How does a small helical protein grip a surface where greasy side chains lie among acids and bases? The target, a YbjN domain-containing protein from Cellulomonas, poses this problem with a largely nonpolar helical face and a charged rim. Covering nonpolar atoms is generally favorable, while taking water away from a charge is costly unless a partner replaces it.

Target sequence: MGFFTKPDAAGAAAGPEPLSHERITAVLDARDMKYGVDDDGDIGGYWDGHLFYFFRIGGQQEYLQVRGRWNRKVGLDQYARVVDLVNTWNSEKLWPKGYVRAEDDVVGVYAEHTVDYEHGVTDQQIDLHLACGITTALSLFEQLDEAYPAEAALAKAEYESE

The starting minibinder, 82 residues long: RRRFSRDTLQFMALFFESMLAAAAGPDDPEFDELRRAIREAFDKLFKELDDDDDDDDDAVDASWRELMALFGEFQDLAARRR

Backbone model:
Amino acid sequence: MGFFTKPDAAGAAAGPEPLSHERITAVLDARDMKYGVDDDGDIGGYWDGHLFYFFRIGGQQEYLQVRGRWNRKVGLDQYARVVDLVNTWNSEKLWPKGYVRAEDDVVGVYAEHTVDYEHGVTDQQIDLHLACGITTALSLFEQLDEAYPAEAALAKAEYESE
Amino acid sequence: RRRFSRDTLQFMALFFESMLAAAAGPDDPEFDELRRAIREAFDKLFKELDDDDDDDDDAVDASWRELMALFGEFQDLAARRR
Repeated sequence: MGFFTKPDAAGAAAGPEPLSHERITAVLDARDMKYGVDDDGDIGGYWDGHLFYFFRIGGQQEYLQVRGRWNRKVGLDQYARVVDLVNTWNSEKLWPKGYVRAEDDVVGVYAEHTVDYEHGVTDQQIDLHLACGITTALSLFEQLDEAYPAEAALAKAEYESE
Repeated sequence: RRRFSRDTLQFMALFFESMLAAAAGPDDPEFDELRRAIREAFDKLFKELDDDDDDDDDAVDASWRELMALFGEFQDLAARRR
């Protein structure tokens, strides 16, 4: 029996299929996106200097999560302001959901778009999920860059010199 | 040198067109005005990236900020209209 379709002798209609590593990379490949696979097998890449991952999570790896991390370096004395900016974003925007962590001596900001595909997913849904997660994360991060223009300029200069 | 790729912008344009088609009705003037502004901002940014004769990073940065602000407005409007 087909995994997420019930094929019959007359030919099964294409429908939602299980989420998989290869289906995520196929979408990225079709769009000529630059990405890599790390030693843990996680798919990731850089957009505007920000590191993005495309995780499969859950006991059956059925949740797709696009996660970006804001790469500008802002000191922990700014933690409360960054929390306020991200919380305001979350209250006003549909995507992504952001959160803030104290990480050693800098403020970490993450943007996530996570969906449960336990009932399967189409290639078009994966394509839209990746586009939404990246695009809306970049929009949040640009708002943060405008709040911290010196730190953004430094990070952009470093990224562009690589 | 690698801040924005043409492929990334096309990916973002795909998202915009898909979400706008899902969110707005055909006779919503506020969405129509925003749709035009976003399409114009994309066109401007694509042209600035395609200009091999003049690598004006300030113009690309300004166009990018404009596009990101318009996306913010789109999300705000969509949230209010649901």

Every structure and binding outcome here comes from computation, and none is an experimental measurement. Each variant is made from the baseline, the best design so far, and changes are always to the binder.

## Positions 2, 3, 7 and 15

Binder R2 grazes target Y159, R3 forms salt bridges with target D48 and E142, and D7 sits near target D32. F15, on helix 1, lies against target W95, A131, C132, T135 and T136. If we swap in R2→Y, R3→E, D7→E and F15→L, does the binder hold on any differently?

Yes, it is predicted to lose much of its hold, and no reliable bound arrangement emerges. Reversing R3's charge or shrinking F15 could be responsible, but the four changes cannot be separated.

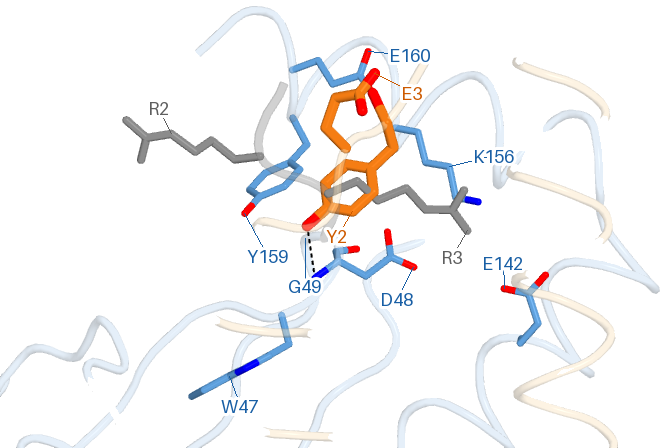
R3→E and R2→Y near target D48, E142 and Y159, with old side chains gray, new ones orange and target residues blue. Each close-up shows one of several predicted models, with close polar atoms joined by dashes; some don't hold up in repeat predictions, and the text doesn't count them.

## Positions 1 and 3

In the binder's opening loop, R1 brushes target E160, while R3 rests on target D48 and K156. True or false: R1→A with R3→D makes a weaker binder?

True, predicted binding is far weaker. A1 makes a backbone hydrogen bond to target E160, but D3 only skims target Y159, and binder T8 leaves target W47. The likely cost is putting an acid where arginine pairs with two acids.

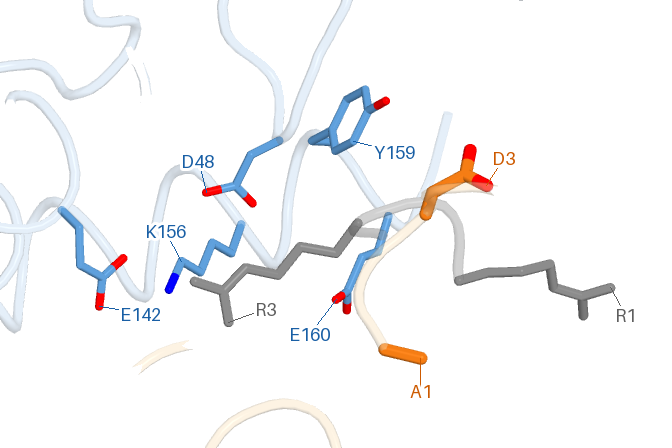
R3→D and R1→A beside target D48, E142, Y159 and E160.

## Position 64

On helix 3, binder W64 contacts target L138 and E142 and hydrogen-bonds to the latter. What is the expected effect of W64→F?

Essentially none is expected, so the baseline stays. Phenylalanine still touches target E142 but gives up the hydrogen bond and the L138 contact, suggesting that neither is essential.

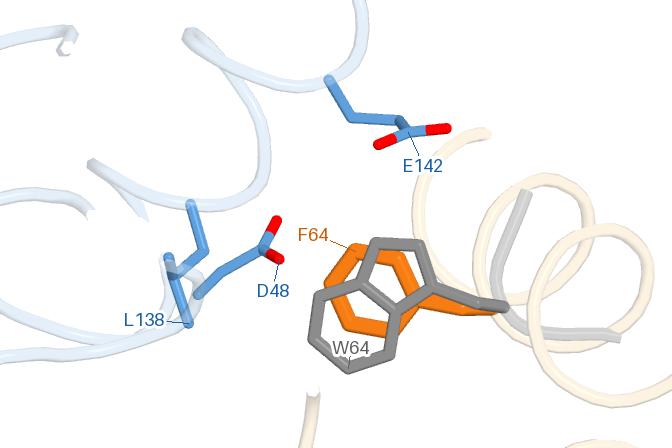
W64→F with target D48, L138 and E142.

## Positions 64 and 75

Farther along helix 3 from W64 and its bond to target E142, binder Q75 hydrogen-bonds to the backbone of target L94 and W95. Do W64→H and Q75→M alter the binder's grip?

Yes, the modelled grip is much poorer, with no dependable placement. Methionine cannot reproduce glutamine's hydrogen bonds, which makes it a plausible cause, although histidine may contribute.

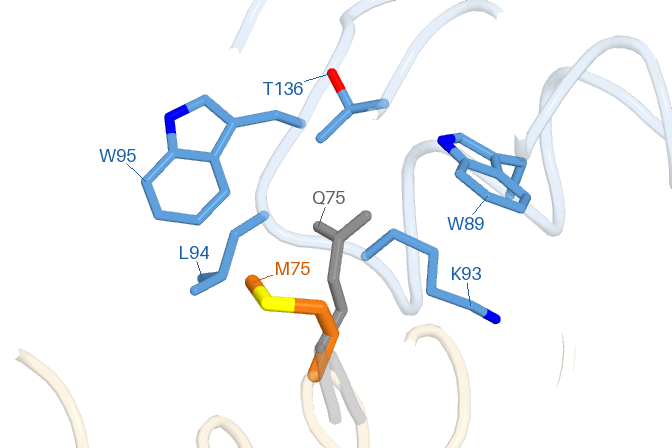
Q75→M, overlaid on the earlier pose, near target K93, L94 and W95.

## Position 15

Binder F15 covers the target patch around A131, C132 and T135. Is it true that F15→E weakens binding?

It is, and the predicted loss is large. The complex is too uncertain to read contacts from, but this single change shows that the position matters. A carboxylate probably pays heavily for shedding water on a patch with no positive partner.

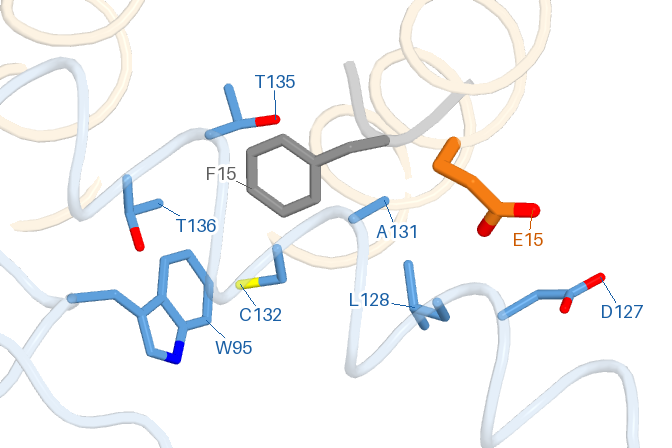
F15→E among target W95, A131, C132, T135 and T136.

## Positions 1, 14, 68 and 71

Binder R1 lightly touches target E160, as L14 does target R31 and D127. M68 lies across target L138, S139 and E142, and F71 meets target T135. What should we expect from R1→A, L14→A, M68→I and F71→L?

Binding is expected to diminish sharply. Both alanines make only glancing contacts, I68 misses target L138, and L71 hardly reaches target T135. Thinner packing along helix 3 is a reasonable explanation, though no change is isolated.

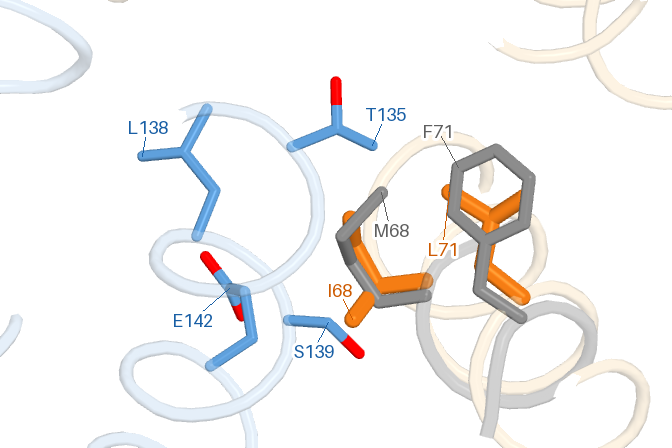
M68→I and F71→L facing target T135, L138, S139 and E142.

## Position 7

Near the start of helix 1, binder D7 sits close to another negative charge, target D32. If we swap in D7→P, does the hold change?

Yes, the binder is predicted to hold on better, and this becomes the baseline. Proline settles against target D32, and binder R1 gains contact with target E162, although R3 loses its bridge to target E142. The benefit probably comes from removing repulsion with a residue that a helix's first turn accommodates well.

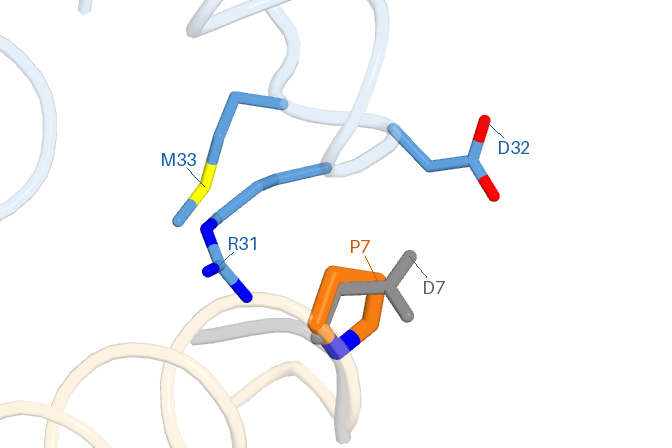
D7→P next to target R31, D32 and M33.

## Position 4

Binder F4, in the opening loop, only grazes target D48. True or false: F4→L weakens the binder?

False, computed binding barely shifts, and F4 stays. Leucine finds no lasting contact, while binder R3 gains a backbone hydrogen bond with target D48. The ring seems to contribute little.

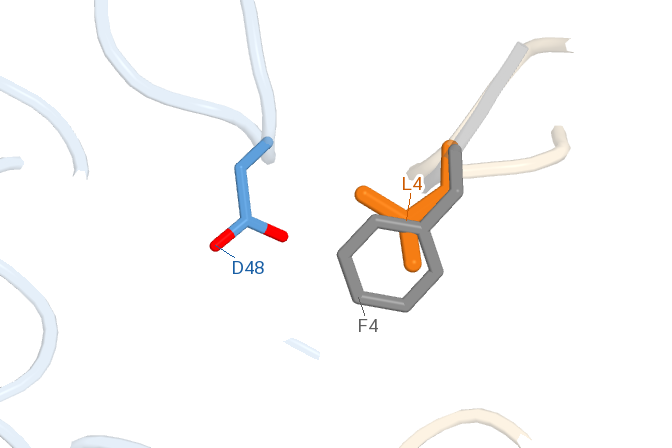
F4→L near target D48.

## Position 1

Binder R1 now lies against target Y159, forms a salt bridge with target E162 and shares a backbone hydrogen bond with target E160. What is R1→L expected to do?

It is expected to have little effect, and is not kept. Leucine rests on target E160 without the salt bridge, while binder R3 regains its bridge to target E142, perhaps in compensation.

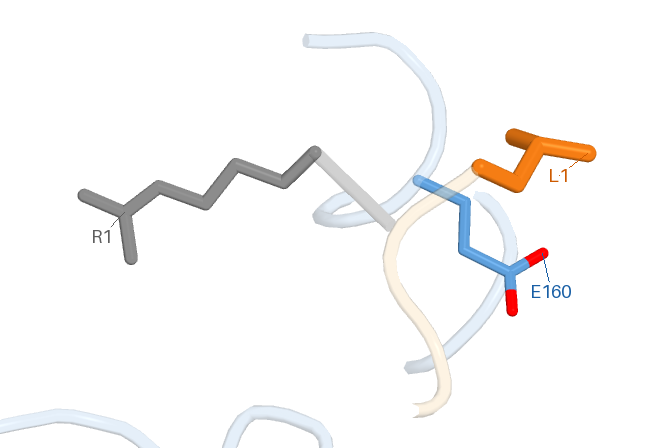
R1→L beside target E160, with the old binder overlaid on the new pose.

## Positions 1, 15, 64 and 71

Binder R1 pairs with target E162, F15 covers the target's A131 patch, W64 touches target L138, and F71 meets target T135. Would R1→Y, F15→V, W64→F and F71→K change the hold?

Yes, the predicted hold is far weaker, and the binder shifts. Y1 and K71 hydrogen-bond to target E160 and S139 respectively, but F64 has no steady partner and V15 reaches only target A131 and C132. Removing both rings from target T135 may be the main cost.

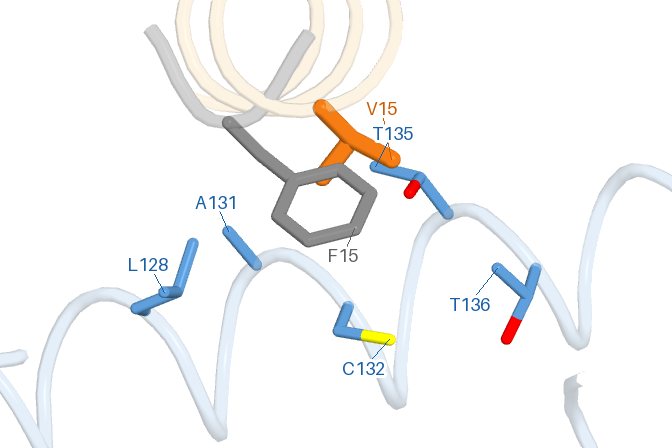
F15→V with target A131, C132, T135 and T136.

## Position 14

Binder L14 sits at the edge of the interface, just brushing target R31 and D127. True or false: L14→D makes a weaker binder?

False, it is predicted to bind more strongly, and D14 joins the baseline. Aspartate forms a salt bridge with target R31. Compare the neighboring position 15: an acid probably succeeds here because an opposite charge is within reach.

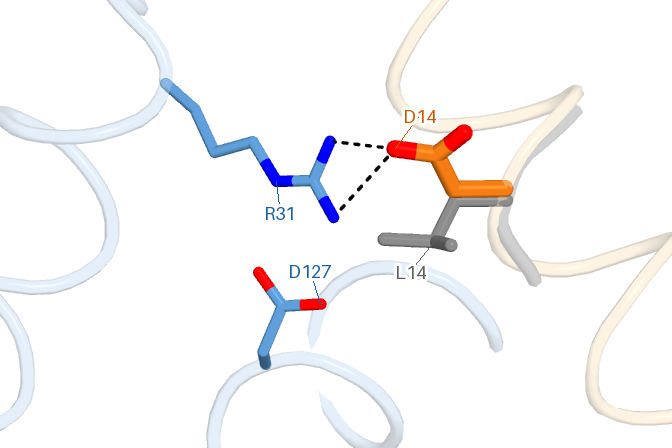
L14→D near target R31 and D127.

## Position 64 again

Binder W64 still contacts target L138 and hydrogen-bonds to target E142. What effect should W64→Y have?

The expected effect is negligible, so tryptophan stays. Tyrosine leans on target E142 without the hydrogen bond, and binder M12 picks up target L138. As with phenylalanine, a six-membered aromatic ring appears sufficient.

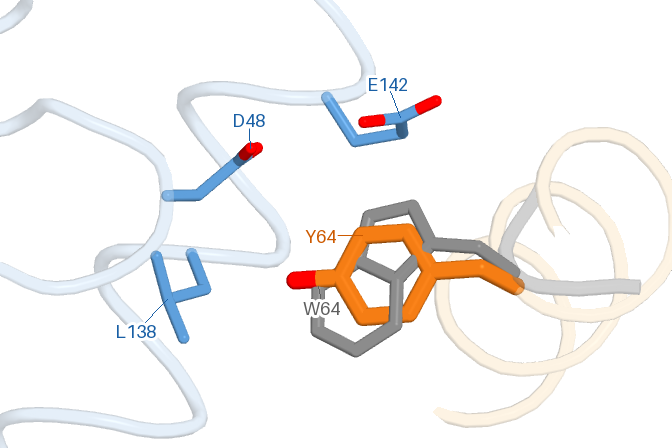
W64→Y with target D48, L138 and E142.

## Positions 2, 11, 64 and 76

Binder F11 nestles among target R31, M33, D127, L130 and A131. R2 grazes target Y159, W64 bonds to target E142, and D76 pairs with target K93 near the acidic E92. With R2→P, F11→L, W64→Y and D76→S, does the binder hold on differently?

Not really; the prediction is much as before, and the baseline stands. L11 trades target D127 and L130 for I134, while S76 hydrogen-bonds to target K93. P2 and Y64 stay by target Y159 and E142. The replacements seem to do comparable jobs, though opposing effects could cancel.

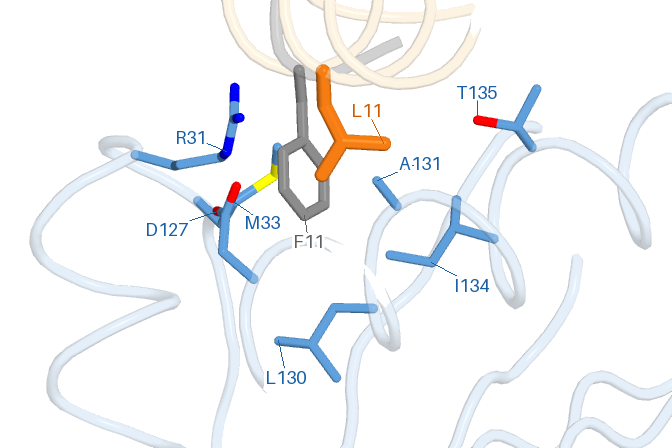
F11→L among target R31, M33, A131 and I134.

## Positions 23 and 68

Binder A23, on helix 1, has no regular partner, while M68 spans target L138, S139 and E142. Is it true that A23→L with M68→L weakens binding?

No, modelled binding strengthens, and both changes are carried forward. L23 just reaches target L94, and L68 keeps target L138, E142 and the backbone hydrogen bond to S139. Binder D61 gains a salt bridge with target K156, and W64 moves its hydrogen bond to target D48. Leucine may fit position 68 better than isoleucine, which branches nearer the backbone, but either change could supply the gain.

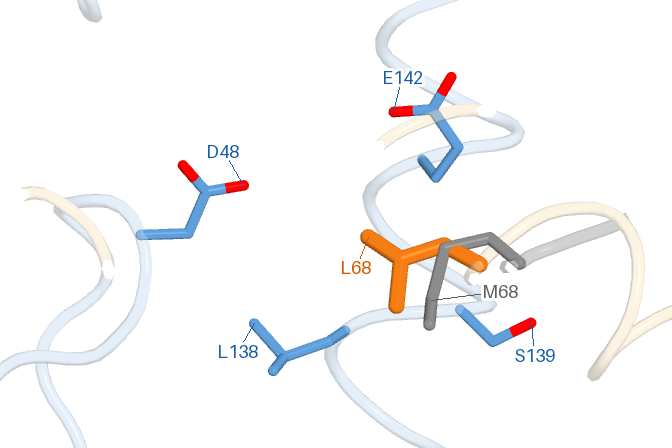
M68→L facing target L138, S139 and E142.

## Positions 11 and 61

Binder F11 lies by target M33 and L130, and D61 pairs with target K156. What is the expected effect of F11→L with D61→N?

No real difference is expected, and the variant is set aside. L11 again reaches target I134, while N61 loses the salt bridge and merely skims target E160. That bridge may be dispensable, or offset by binder R3 pairing with target E142 again.

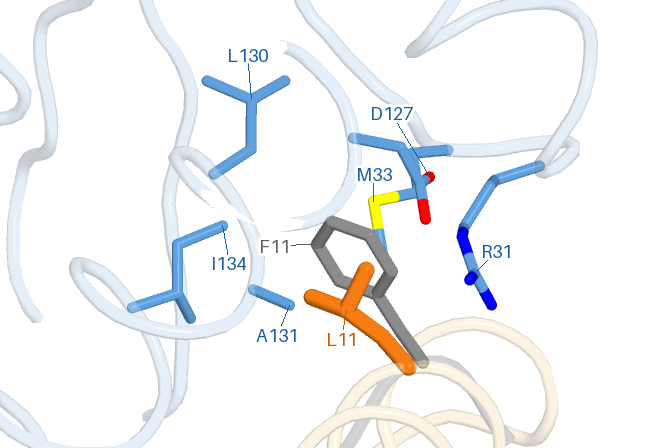
F11→L with target M33, L130, A131 and I134.

## Positions 10, 11, 39 and 79

Binder Q10 brushes target R31, F11 contacts target R31 and M33, and A79 grazes target E92 and L94. R39, on helix 2, has no stable target contact. Do Q10→D, F11→L, R39→Y and A79→V alter the grip?

Yes, the predicted grip improves, and all four enter the baseline. V79 presses against target K93 and L94, and L11 reaches target I134. D10 still only brushes target R31, and Y39 finds no partner. Valine's added packing is a plausible source, since the other F11→L variants are neutral, but the credit cannot be assigned.

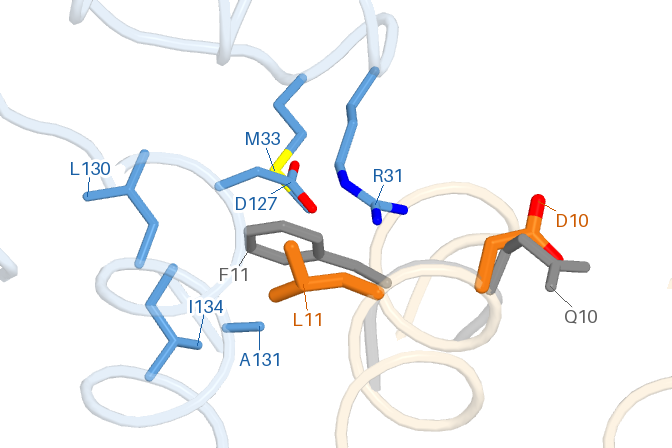
F11→L and Q10→D near target R31, M33 and I134.

## Positions 18 and 61

Binder S18 lightly touches target L128, and D61 rests against target K156. True or false: S18→A with D61→N makes a weaker binder?

False, predicted binding hardly moves, and neither change is kept. A18 stays in faint contact with target L128, and N61 skims target E160. Binder R3 gains a salt bridge to target E142 as binder R65 loses one, possibly an even trade.

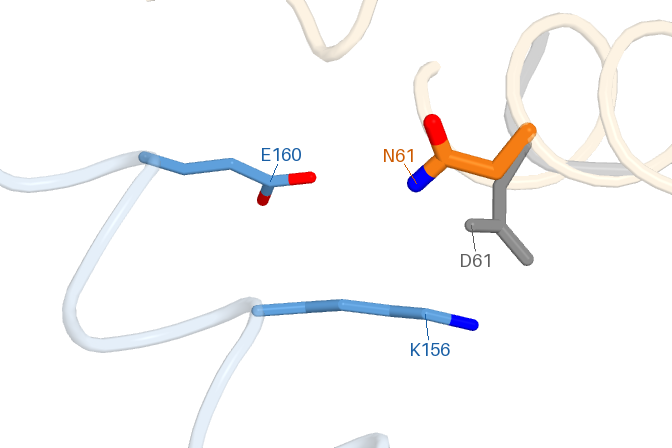
D61→N near target K156 and E160.

## What this target favors

The best design carries D7→P, Q10→D, F11→L, L14→D, A23→L, R39→Y, M68→L and A79→V. It is predicted to bind far better than the starting design, with a confidently modelled interface.

Its sequence: RRRFSRPTLDLMADFFESMLAALAGPDDPEFDELRRAIYEAFDKLFKELDDDDDDDDDAVDASWRELLALFGEFQDLAVRRR

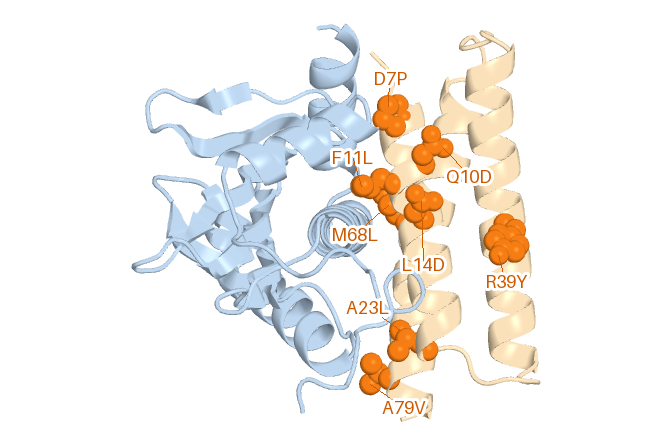
The final complex, with the target pale blue, the binder pale orange and side chains that differ from the start as orange spheres.

The predictions favor a nonpolar center built from binder helices 1 and 3. F15 covers the target patch around A131 and C132, F71 meets target T135, and L68 lies on target L138. Binder M19, L23 and V79 extend the packing onto the target loop from K93 to W95. Position 11 appears to accept leucine or phenylalanine, and position 64 tryptophan, phenylalanine or tyrosine.

Around that center, they favor side chains matched to their neighbors: arginine at 3 for target D48, proline at 7 beside target D32, aspartate at 14 for target R31, and glutamine at 75 for the target loop's backbone.

Above all, they argue against an acid at 15. With less certainty, because those changes come in combinations, they also disfavor acids at 3, smaller side chains at 15, isoleucine at 68, and losing the ring at 71 or the amide at 75.